Biochemist: The target is an HTH cro/C1-type domain-containing protein from Anaerococcus, possibly just one domain of it. Its site is mostly helical, with adjoining loops. Our binder is an antibody Fv.

Target: MKINSLKIKMIMLEKGYNNGTLADKMGSTRQWLGAVLNRGHATMNYISKLAKALDVEPKEIIKPED

Starting Fv: VH: QVQLVQSGAEVKKPGSSVKVSCKASGGTVSSLRISWVRQAPGQGLEWMGWILRKYDNTNYAQKFQGRVIITADESSNTAYMELNSLKSEDTAVYYCAKFPEGYSDDDDDDSDTKNDIWGQGTMVTVSS VL: DIVLTQTPLSLPVSLGDQASISCRSSQSVLDDDDLYFLHWYLQKPGQSPKLLIYKVSNRASGVPDRFSGSGSGTDFTLKISRVEAEDLGVYFCSQTDHDARHTFGAGTKLELK

Here is the predicted structure of the unmutated complex.
């Protein structure tokens, strides 16, 4: 599933997260989150956890595969 | 700079419980993801779970779910692992550890790259 | 659950030999390019394990350059270009997932012939 990494990074800036603090809130790791944001896609399970940690709906951070 | 010092060896009877402590120094235990790993004599390593106290977050290996409780106490700067319903197969050295999470030159977070940190290990022997 | 299979389980060597240790993951790289952070640890006799290689190919601080890691997909290799006495012990591959869960291989004992 493609994700909108730029939008995710903008939400992180607005809410005061960096990769480390967001990953900790997710129960993930800084290494994994950084890799996901760089590659621009993730599993639906990971996207759900990311959206929950950012307090947004998954549809706000998913990118159409077109 | 961060150090992890564990409680001493224990001898337990089957069916009892053990609680191993892991005191942090040079850092705050609640800000560290503290993992527990065990090693039976002559065997490999087995990850048991972790705690990240800052977010009240724990994660347990499926094998130990329901038998292991991992906690941390900020006032004593100490993490704990409790294993219940002990069997002879639980005889092992139990380690607490902090694994590095940011080994990447492309990461914008912490520029300090650190090695893993392990406690010295705690031998738990389960025998009649 | 991911299973890491190390081969060989025992690797007798003479000092100065090259050594090669394999780690194979039970789950292939998925079509969505799942990231498996694969690491290598050395446990010397009577000591706690110690990180040697992280993220497939990166040496931990203080690790000599005679150690190298490589691999992709499900197949990963640790190589020692010239074995020294201080390199003897048990080598574990390890994988971490997105939940910071760890899996370890069964270990490879590097020992003198």

Structural biologist: Every structure and effect here comes from computational prediction, not measurement. Numbering is sequential along each chain. HC and LC mark the antibody's heavy and light chains; unmarked residues are the target's.

Biochemist: HC D107, in CDR-H3, forms a salt bridge with R30. Does HC D107S attach better than our starting baseline?

Structural biologist: No, it is predicted to attach about as before. Its pose is uncertain, but that bridge seems dispensable.

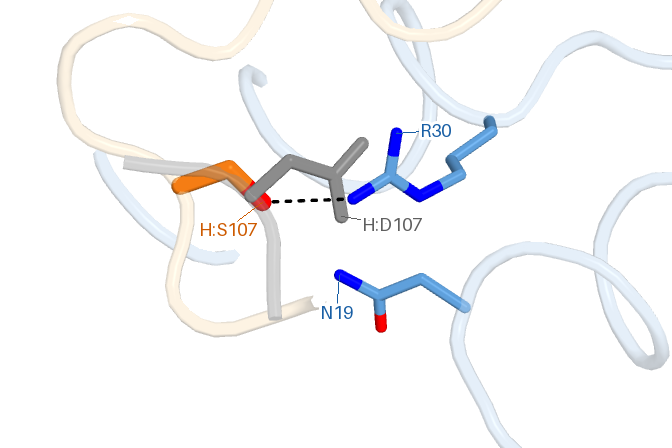
HC D107S near N19 and R30, with old side chains gray, new ones orange and target residues blue. Only one of the repeated predictions is pictured each time, with dashes for its possible hydrogen bonds; the description keeps to bonds found in a majority of the models.

Biochemist: What does HC Y55N + HC P100A + HC D110M + LC D99E do to affinity? HC Y55 rests against D24 and K25, HC P100 has no stable contact, HC D110 grazes R30, and LC D99 pairs with K49.

Structural biologist: It leaves predicted affinity about unchanged. LC E99 keeps the K49 bridge. CDR-H2 loses packing but gains a bridge from HC R53 to D24, so the changes may cancel.

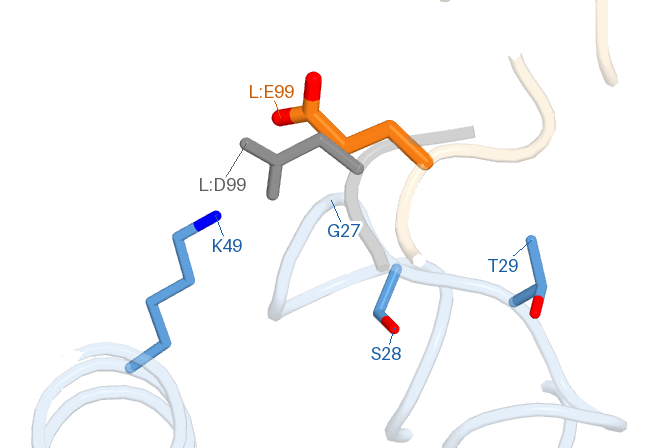
LC D99E beside G27, S28, T29 and K49.

Biochemist: Which way does binding move with LC L35I + LC Y36N + LC T96S? LC L35 sits against A35, LC Y36 lacks a lasting contact, and LC T96 brushes W32.

Structural biologist: Neither way, in the prediction. The mutant has no reliable pose to explain why.

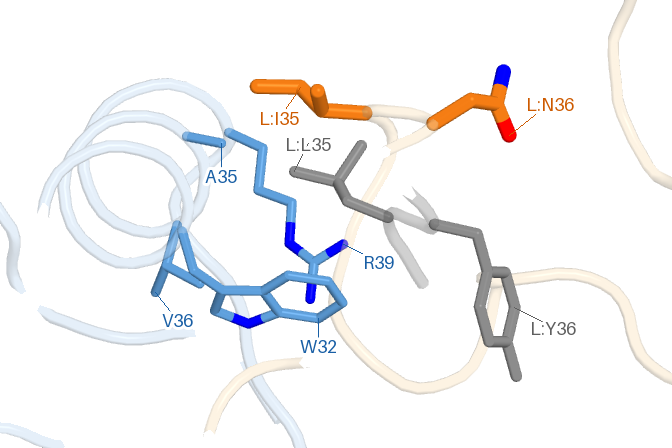
LC L35I + LC Y36N laid onto the baseline pose, near W32, A35 and R39.

Biochemist: HC R33 hydrogen-bonds to the S28 backbone, LC L35 meets A35, LC K55 skims Q31, and LC A100 skims G27 and T29. Would you expect HC R33L + LC L35Y + LC K55R + LC A100G to destabilise the complex?

Structural biologist: Yes, it is predicted to be less stable. The pose is unresolved. Leucine cannot replace arginine's hydrogen bond, but any of these mutations could contribute.

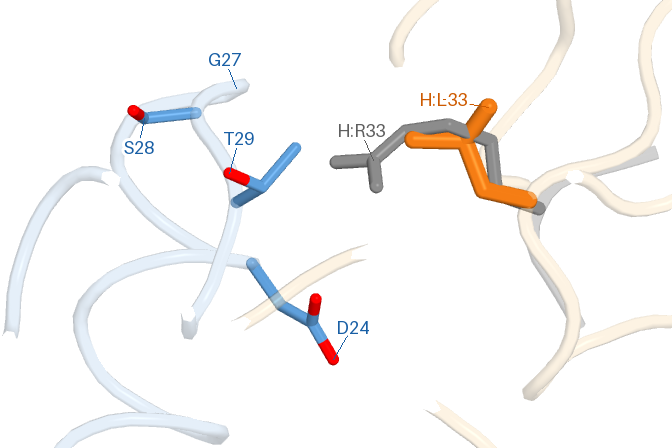
HC R33L laid onto the baseline pose, near D24 and S28.

Biochemist: How does LC H98E look? That CDR-L3 histidine lies against W32 and Y46, with a backbone hydrogen bond to S28.

Structural biologist: Promising: predicted binding improves. Glutamate keeps those contacts and adds a salt bridge to K49, the likely source of the gain. This becomes the baseline.

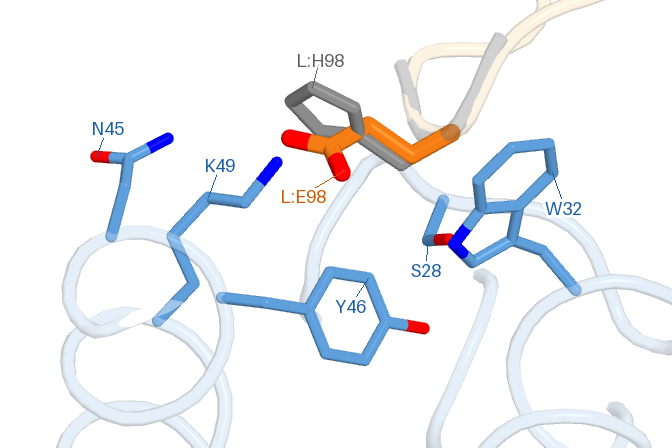
LC H98E among S28, W32, Y46 and K49.

Biochemist: Does HC S104D + HC D105N + HC N115T + LC E98H attach better? Of those positions, only LC E98 engages the target consistently.

Structural biologist: No, it is predicted to attach less well. No clear pose emerges. Giving up the glutamate's K49 bridge is a plausible cause, though the CDR-H3 mutations may matter too.

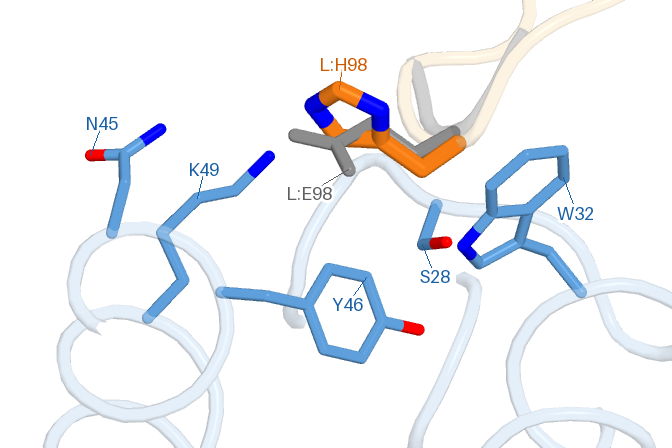
LC E98H near W32, Y46 and K49.

Biochemist: Tell me what HC N57K + HC T113S + LC V29L + LC L30F does to affinity. HC N57 brushes D24, K25 and G27; the others make no regular contact.

Structural biologist: It raises predicted affinity, and all are carried forward. HC K57 lies along K25, M26 and G27, while LC F30 meets W32 and R39. An aromatic ring suits both tryptophan and arginine, but the credit can't be divided.

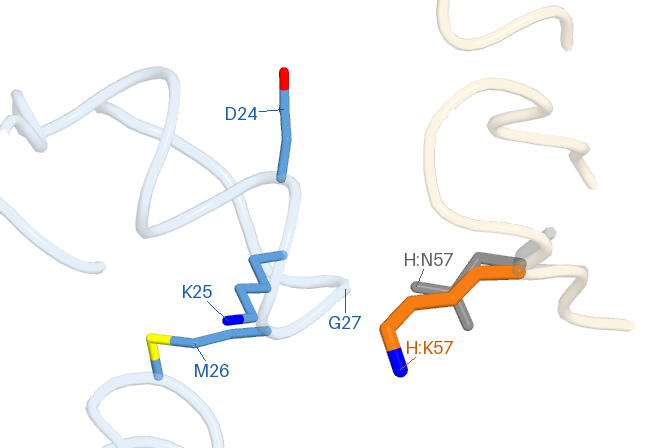
HC N57K beside K25, M26 and G27.

Biochemist: Besides those new contacts, we have LC L35 on A35 and LC D99 on K49. Which direction does HC K57I + LC F30L + LC L35E + LC D99P take binding?

Structural biologist: Sharply downward, as modelled. The pose is unreliable, but the mutant removes a ring and a salt bridge and puts charge beside an alanine, so several explanations fit.

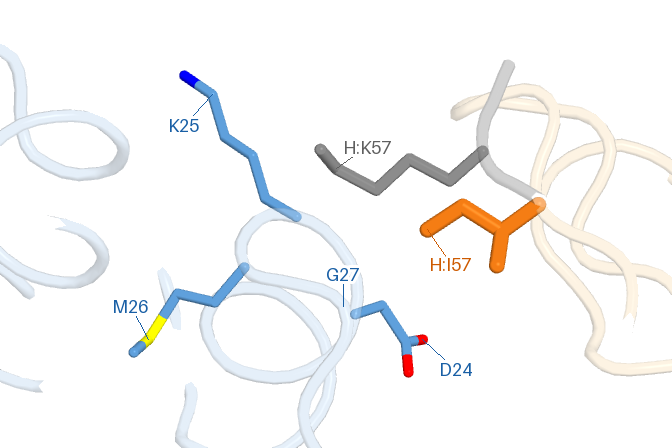
HC K57I near K25, M26 and G27.

Biochemist: LC D33, in CDR-L1, has no stable partner. Would LC D33T destabilise the complex?

Structural biologist: No, predicted stability stays about the same. Threonine only grazes A35 and R39, probably too lightly to matter. We keep aspartate.

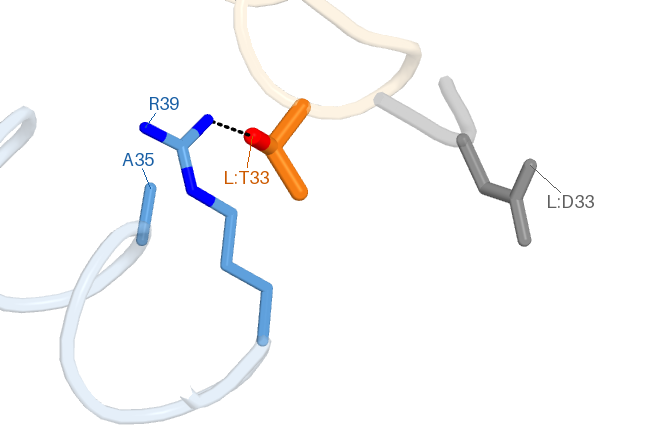
LC D33T near A35 and R39, with the old binder laid onto the new pose.

Biochemist: How does HC Y55N + LC F37W + LC D97L + LC D99L look? HC Y55 contacts D24 and K25, LC F37 contacts Q31 and W32, LC D97 skims W32, and LC D99 bridges to K49.

Structural biologist: Very poor; predicted binding deteriorates greatly. Without a dependable pose, I can only suspect the lost CDR-L3 acids or crowding by the larger ring.

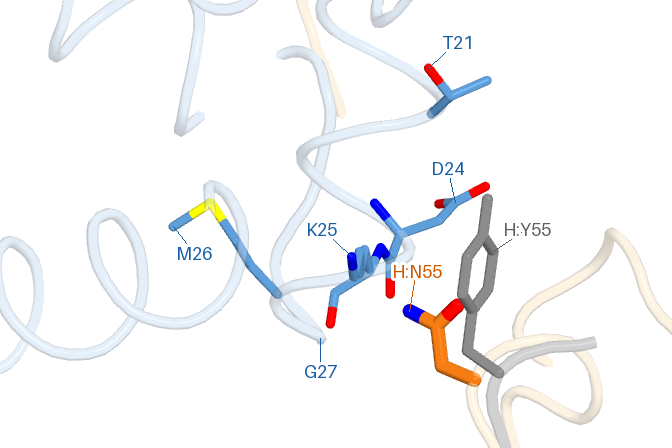
HC Y55N laid onto the baseline pose, near D24 and K25.

Biochemist: Does LC D99G alone, at that K49 bridge, attach better?

Structural biologist: No, it is predicted to attach far less well. The pose is uncertain, and glycine may loosen the loop. Still, proline and leucine also appear in much poorer mutants, while glutamate appears in a neutral one, suggesting the charge matters.

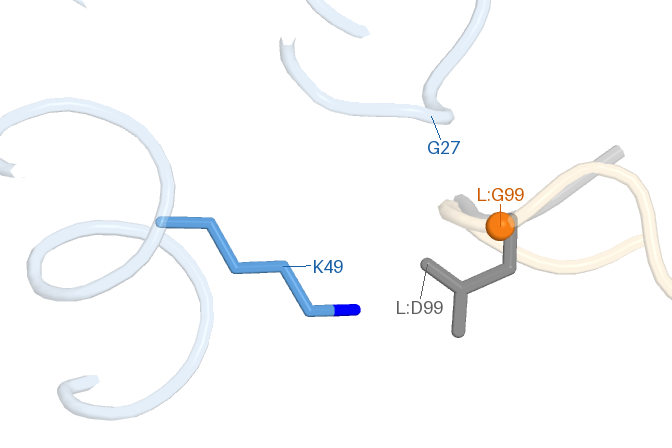
LC D99G near G27 and K49.

Biochemist: What does HC Y55D do to affinity? The tyrosine still rests on D24 and K25.

Structural biologist: It raises predicted affinity, giving a new baseline. Aspartate sits close to D24, which should repel it. However, HC K54 gains a salt bridge to D24 and LC E98 a hydrogen bond to N45, so the benefit may be indirect.

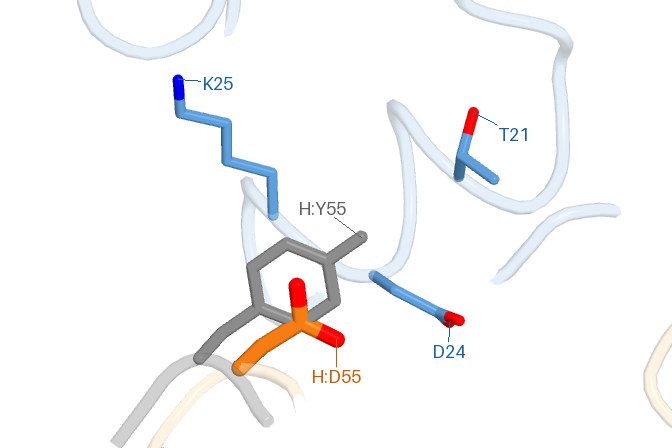
HC Y55D beside T21, D24 and K25.

Biochemist: LC D34 initially bridged to R39 but now only brushes it. Which way does LC D34V move binding?

Structural biologist: Steeply downward in the prediction, with no trustworthy pose. So faint a contact doesn't explain that; perhaps aspartate shapes the loop or attracts R39 from a distance.

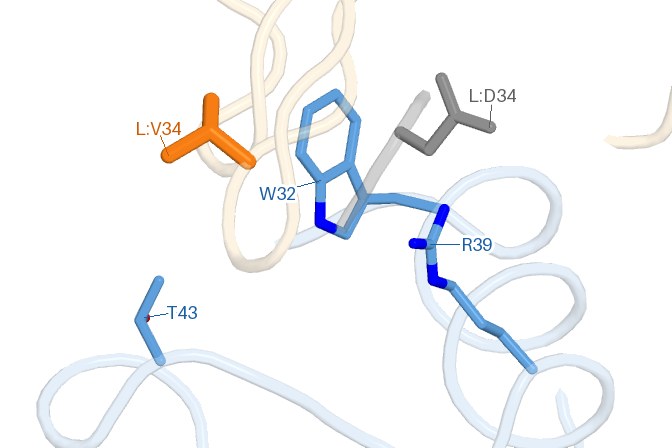
LC D34V laid onto the baseline pose, near W32, R39 and T43.

Biochemist: HC S104, HC N115 and LC K55 currently have no persistent contacts. Would HC S104Y + HC N115L + LC K55N destabilise the complex?

Structural biologist: No, it is predicted to be stabilised, and becomes the baseline. LC N55 hydrogen-bonds to Q31, HC Y104 grazes N18, and the pose shifts. HC E101 loses its contacts, including an unfavorable approach to D24. HC D105 and HC D110 gain backbone hydrogen bonds with R30, and HC S111 bonds to Q31. That rearrangement may explain the gain, but no mutation is isolated.

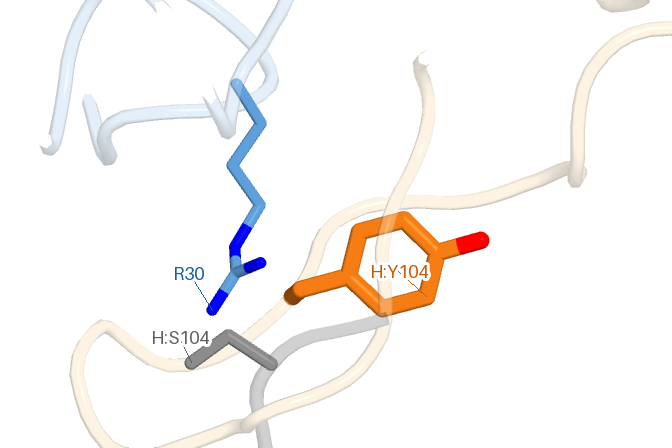
HC S104Y with R30, the old binder laid onto the new pose.

Biochemist: How does LC D97K look? The aspartate only skims W32.

Structural biologist: Very poor; computed binding falls a long way. The pose is unclear, and that contact explains little. Lysine may disturb the loop or weaken its attraction to K49.

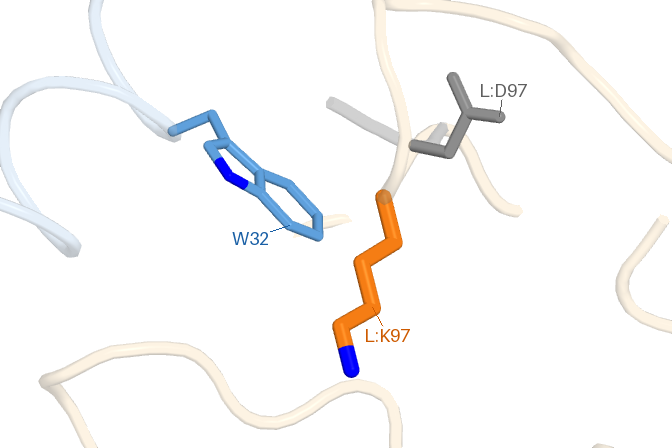
LC D97K laid onto the baseline pose, near W32.

Biochemist: Which design is best overall?

Structural biologist: The current baseline, HC Y55D + HC N57K + HC S104Y + HC T113S + HC N115L + LC V29L + LC L30F + LC K55N + LC H98E. It is predicted to bind far better than the start, with a confidently modelled interface.

Final Fv: VH: QVQLVQSGAEVKKPGSSVKVSCKASGGTVSSLRISWVRQAPGQGLEWMGWILRKDDKTNYAQKFQGRVIITADESSNTAYMELNSLKSEDTAVYYCAKFPEGYYDDDDDDSDSKLDIWGQGTMVTVSS VL: DIVLTQTPLSLPVSLGDQASISCRSSQSLFDDDDLYFLHWYLQKPGQSPKLLIYNVSNRASGVPDRFSGSGSGTDFTLKISRVEAEDLGVYFCSQTDEDARHTFGAGTKLELK

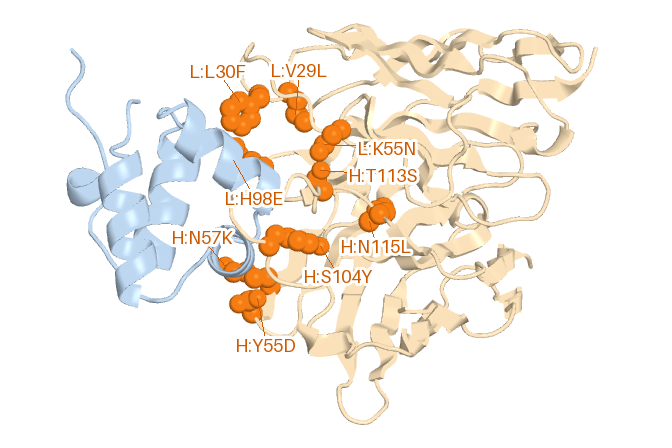
The final complex, target pale blue and binder pale orange, with changed side chains as orange spheres.

Biochemist: So what does this target want?

Structural biologist: The predictions most clearly favor acids at LC 98 and LC 99, facing K49. Around W32, the best design uses aromatic LC F30 and LC F37, with leucines nearby and LC D33 pairing with R39. Basic HC R33 and HC K54 meet D24, with a small aspartate favored at HC 55 and HC K57 bonding to the K25 backbone. CDR-H3 supplies hydrogen bonds to R30 and Q31, the latter shared with LC N55. Avoid losing the acid at LC 99, or replacing the aspartates at LC 34 and LC 97 with valine and lysine, however slight their contacts look.